Editing a minibinder against a GUN4 domain-containing protein

The starting design is a 75-residue minibinder that rests its helix against a GUN4 domain-containing protein from Cyanophyceae. All structures and outcomes here are computed predictions, and none has been tested by experiment.

Target sequence: MPSNLGQVGSTTLDSPTAIPSLPPAQSPVRPPSPKASSQTPSSTPPRLLQRLINHFSPVPERNLIYSEQGIDYTPLQTLLGRSQWLKADEQTRILLAQSVGKSSQSYLQKQDIQQIPCDDLDILDQLWHAASQGRFGFHIQLKIYQQVGEDYGAFCQSVEWPVHQTTGQYLQTTLNAPYGHFPSRKWAGGSRWWHHLEWMQQRWHNCHR

Starting binder sequence: MDEEKTVRTYKKLTIGGKIYYAQQDQHTETYEPNFRVYTDKERTELYAEWENMTLSQKFKLLDDWDDGEVIETVN

On the binder's helix, L55, F59 and L62 cover a largely nonpolar target patch that includes Y152, G153, V163 and W194. Binder S56 and K60 reach target D151, while the acidic D63, D66 and D67 gather around target R192. From a strand, binder P33 touches target H164. Each candidate is made from, and compared with, the best design so far, called the parent sequence.

What does S56N do to the binder's helix? It is predicted to be very harmful. Serine hydrogen bonds to target D151, but with asparagine the binder has no reliable placement. The longer side chain may not fit the spacing of that bond.

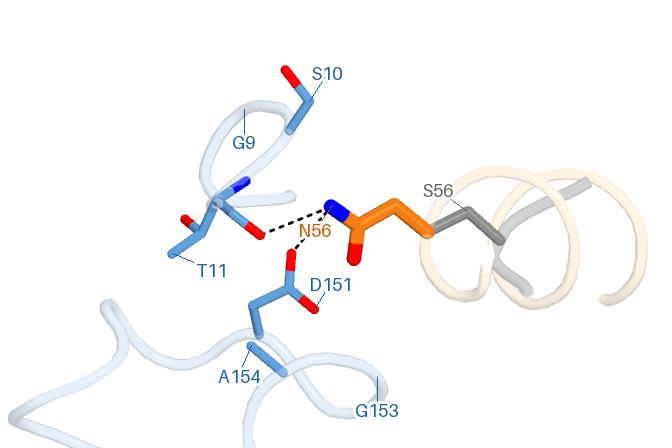
S56N is shown with the old side chain in gray, the new one in orange, and target residues including D151, G153 and A154 in blue. Throughout, dashed lines are the polar contacts of just the one model drawn; a bond that most other predictions lack is treated as absent in the text.

How does D63H fare? It ranks far worse. Binder D63 forms a salt bridge with target R192 and hydrogen bonds to W194 and H195. Histidine gives no convincing complex, plausibly because it is larger and lacks the negative charge.

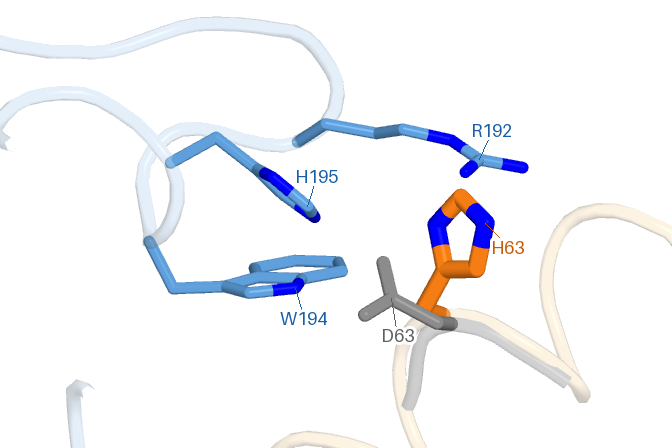
D63H is laid onto the parent's pose beside target R192, W194 and H195.

What about a nonpolar ring there, with D63F? This is predicted to impair binding severely, and the pose becomes uncertain. Phenylalanine could in principle stack against target W194, but it can form neither the salt bridge nor the side-chain hydrogen bonds of aspartate.

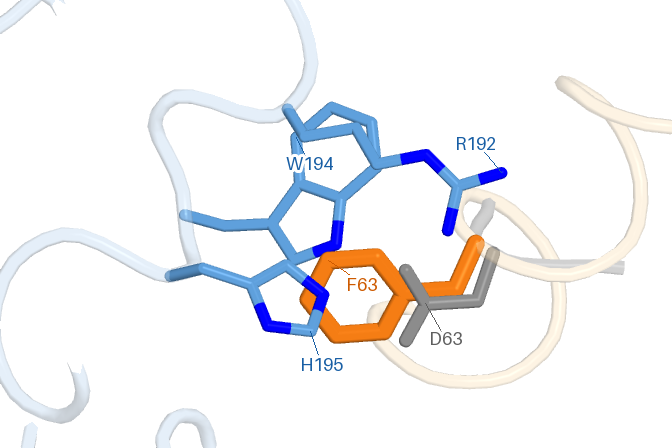
D63F is overlaid on the parent's pose near target R192, W194 and H195.

What happens with L62H/D63E? The pair is predicted to be highly damaging, and no dependable pose emerges. Histidine puts a polar ring where leucine lay against target W194, while glutamate keeps the charge facing R192 but adds a carbon. Either edit could be responsible.

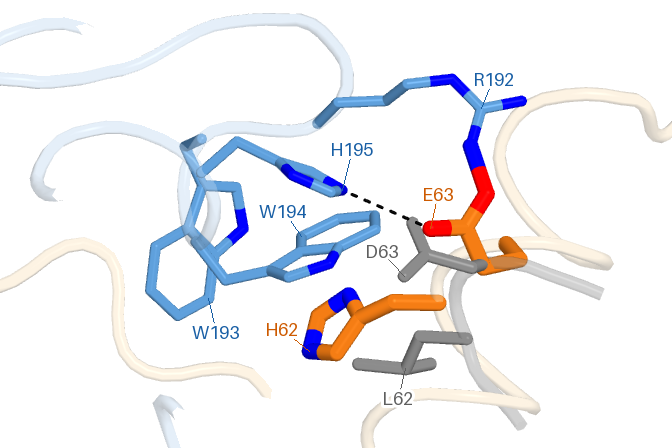
L62H/D63E appears with target R192, W193, W194 and H195.

How do two aromatic residues, S56F/D66Y, compare with the parent? The candidate ranks much worse and cannot be placed with confidence. It gives up both the hydroxyl that bonds to target D151 and an acid that pairs with target R192, so the two costs cannot be separated.

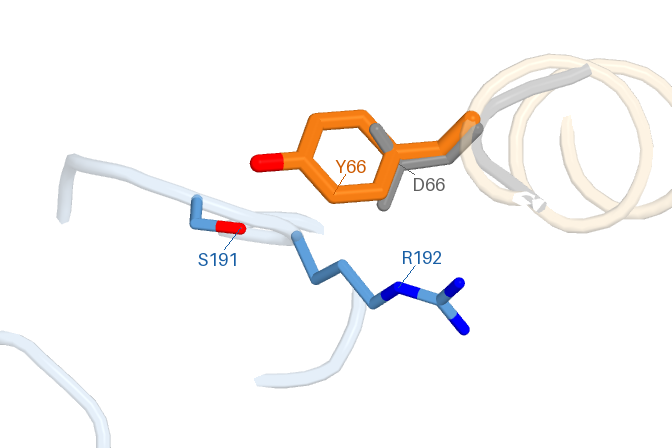
D66Y is laid onto the parent's pose next to target S191 and R192.

What is the effect of D63T? Predicted binding is greatly impaired, and the binder's position is unresolved. Threonine is small and polar, so those properties alone seem insufficient. Aspartate probably supplies both the charge and the geometry to meet target R192, W194 and H195 together.

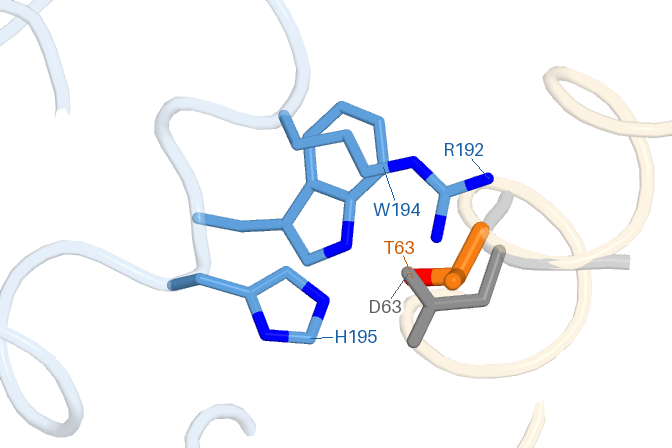
D63T is superimposed on the parent's pose by target R192, W194 and H195.

What does L62M bring? It is predicted to be helpful. Methionine lies against target W194 as leucine did, and the binder shifts. Its flexible nonpolar chain may fit the ring better, though the unchanged contact partner does not establish this. L62M joins the parent sequence.

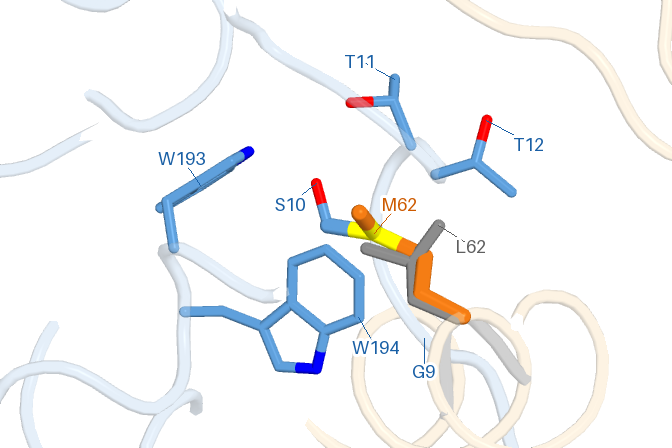
L62M is shown near target W193 and W194, with the old binder laid onto the new pose.

Where does F59Q/M62L rank? It comes out far worse. Binder F59 touches target Y152, G153, V163, W193 and W194, whereas glutamine keeps only W194. The binder sits differently, with the restored leucine against target S191, R192 and W194. Since M62L only undoes a more moderate gain, losing the aromatic ring probably accounts for much of the drop.

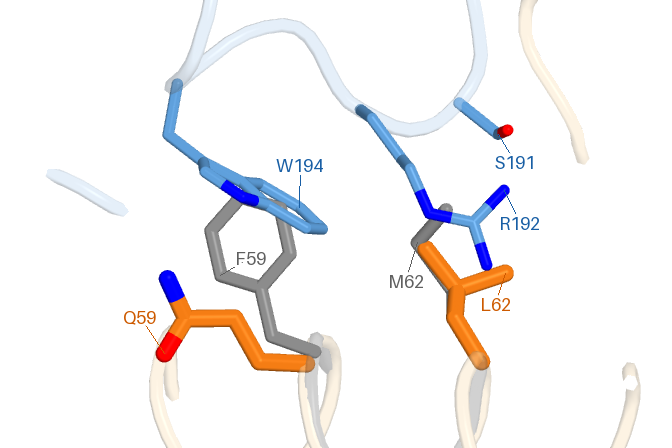
F59Q/M62L appears with target S191, R192 and W194, the old binder overlaid on the new pose.

How does L55F affect the design? It is predicted to improve binding greatly. Phenylalanine keeps leucine's contacts with target G153, Q157 and V163 and adds C156 and P162, suggesting that the broad ring fills this surface more completely. As the pose adjusts, binder W50 and K58 meet target V163, and binder Y31 makes a backbone hydrogen bond to target H164. The salt bridge from binder K60 to target D151 is lost, so it appears dispensable. L55F is carried forward with L62M.

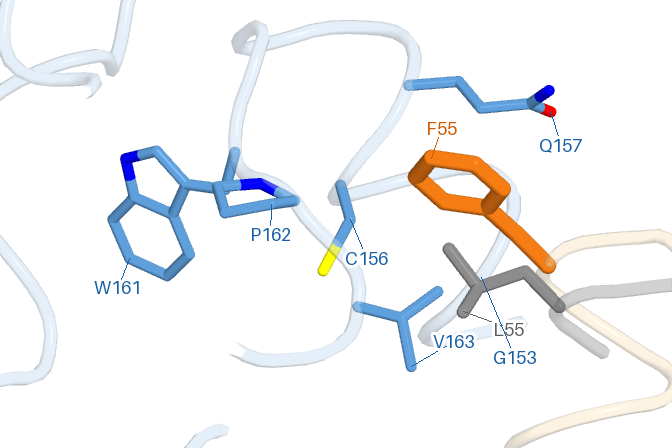
L55F is shown among target G153, C156, Q157, P162 and V163.

What does D63Q do in this parent sequence? It is predicted to be very damaging. Here aspartate makes a backbone hydrogen bond to target R192 besides its salt bridge and its bonds to W194 and H195. Glutamine can hydrogen bond too, but it is longer and neutral, which may explain why no trustworthy pose results.

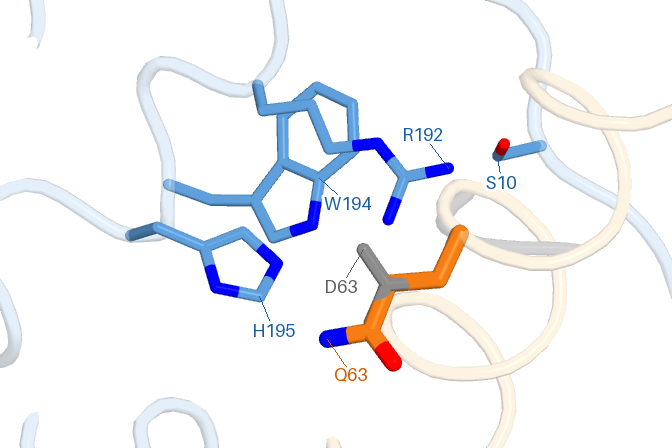
D63Q is laid onto the parent's pose alongside target R192, W194 and H195.

What about I15E, in the binder's first strand? This candidate ranks far worse and adopts a different pose. Neither residue touches the target consistently, so contacts do not explain the result. Replacing a strand-favoring nonpolar residue with a charged one might disturb the binder's own fold.

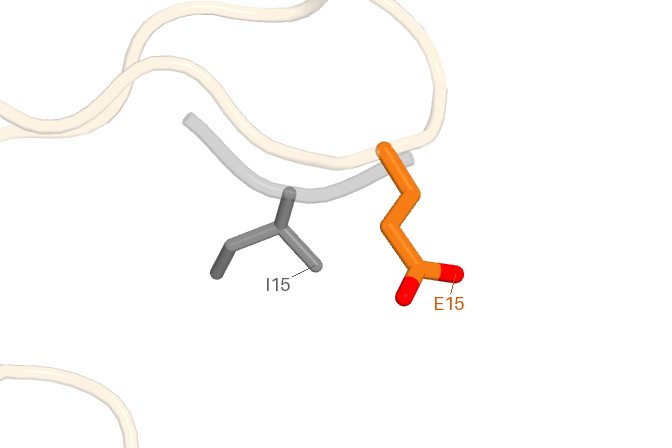
I15E is shown with the old binder laid onto the new pose and no target residue close enough to draw.

What comes of Y31R/D66E? Together they are predicted to be advantageous. Binder R31 keeps the backbone hydrogen bond to target H164 and also touches T166. Binder E66 exchanges the salt bridge with target R192 for a hydrogen bond to S191 and packing against R192 and W194. The pose shifts, and binder D63 loses its backbone bond to R192. The new contacts may outweigh the losses, but neither edit can be credited alone. Both enter the parent sequence.

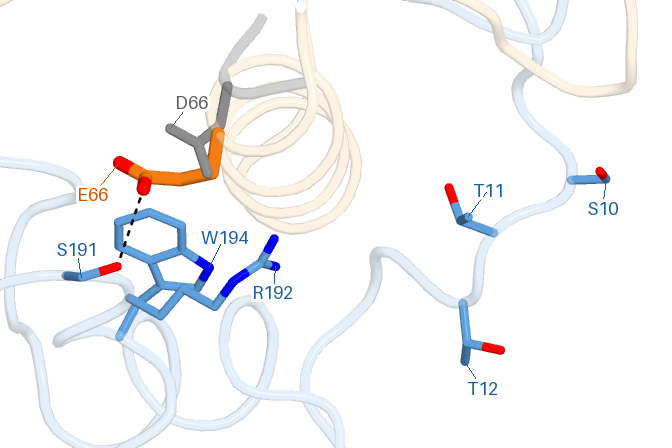
D66E appears with target residues including S191, R192 and W194.

How does the design respond to A48V, in its fourth strand? The edit is predicted to be tolerated, ranking about level with the parent. Alanine touches target L5, while valine has no lasting contact in the shifted pose. That contact seems to matter little, and the parent sequence keeps alanine.

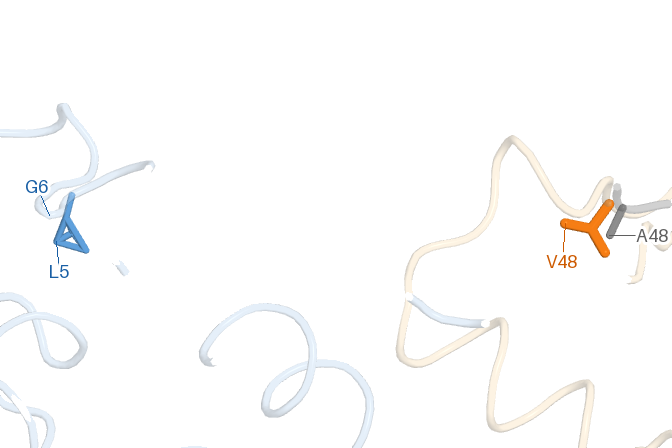
A48V is shown beside target L5 and G6.

And the neighboring edit, Y47N? It is predicted to be strongly harmful. Tyrosine hydrogen bonds to the backbone of target N4 and L5 and rests against L5. Asparagine makes no persistent contact, and the binder sits differently. It probably lacks both the reach and the ring surface to hold this loop.

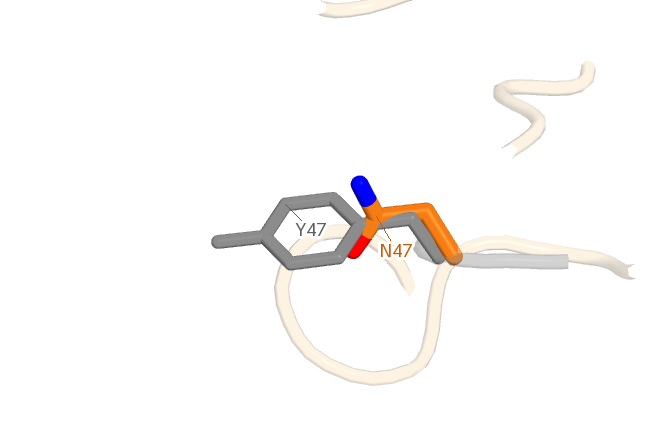
Y47N is shown with the old binder overlaid on the new pose and no target residue near enough to draw.

What follows from F59V/L61I? The candidate ranks far worse. Binder F59 spans target Y152, G153, C156, V163 and W194, but valine reaches only Y152. In the shifted pose, binder W50 and M62 meet target H164, while W50 loses target V163 and binder F55 loses P162. Position 61 makes no regular target contact either way, so the missing ring is the likelier cause, although L61I is not tested alone.

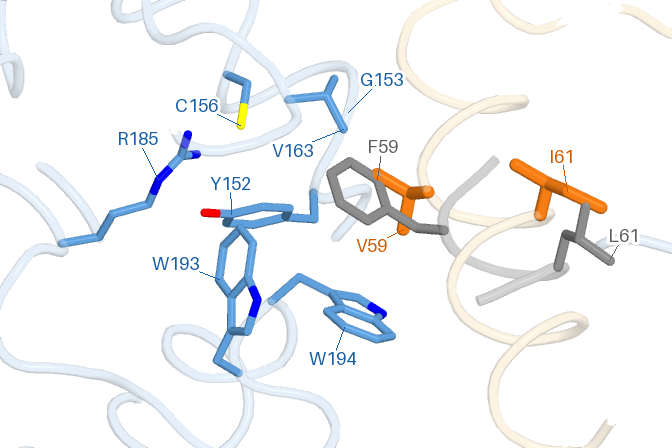
F59V/L61I appears with target residues including Y152, G153, C156, V163 and W194.

The best design overall is Y31R/L55F/L62M/D66E, which ranks far better than the start and has a confidently predicted interface.

Final binder sequence: MDEEKTVRTYKKLTIGGKIYYAQQDQHTETREPNFRVYTDKERTELYAEWENMTFSQKFKLMDDWEDGEVIETVN

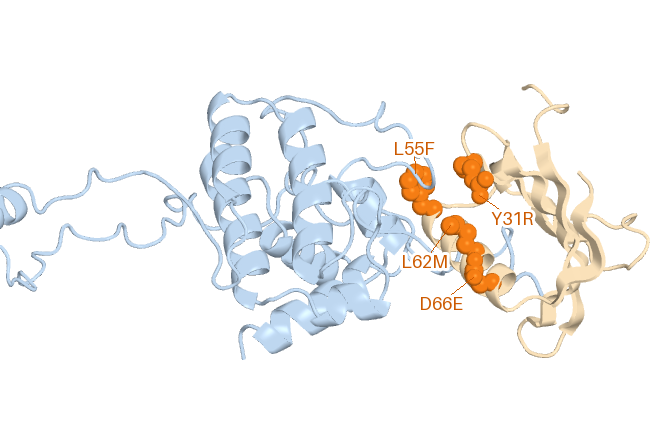
The final complex shows the target in pale blue, the binder in pale orange, and side chains that differ from the start as orange spheres.

For this target, the predictions favor a binder helix with aromatic rings at 55 and 59 over target G153, C156 and V163, and a flexible nonpolar methionine at 62 against target W193 and W194. Beside these, they favor a small serine at 56 for target D151 and aspartate at 63 for target R192, W194 and H195, with binder D67 also pairing with R192. Arginine at 31 and glutamate at 66 are favored as a pair, and tyrosine at 47 holds the target loop at N4 and L5. The predictions argue against replacing binder D63 or S56, shrinking the rings at 47 and 59, or putting an acid at 15, even though that position lies outside the interface.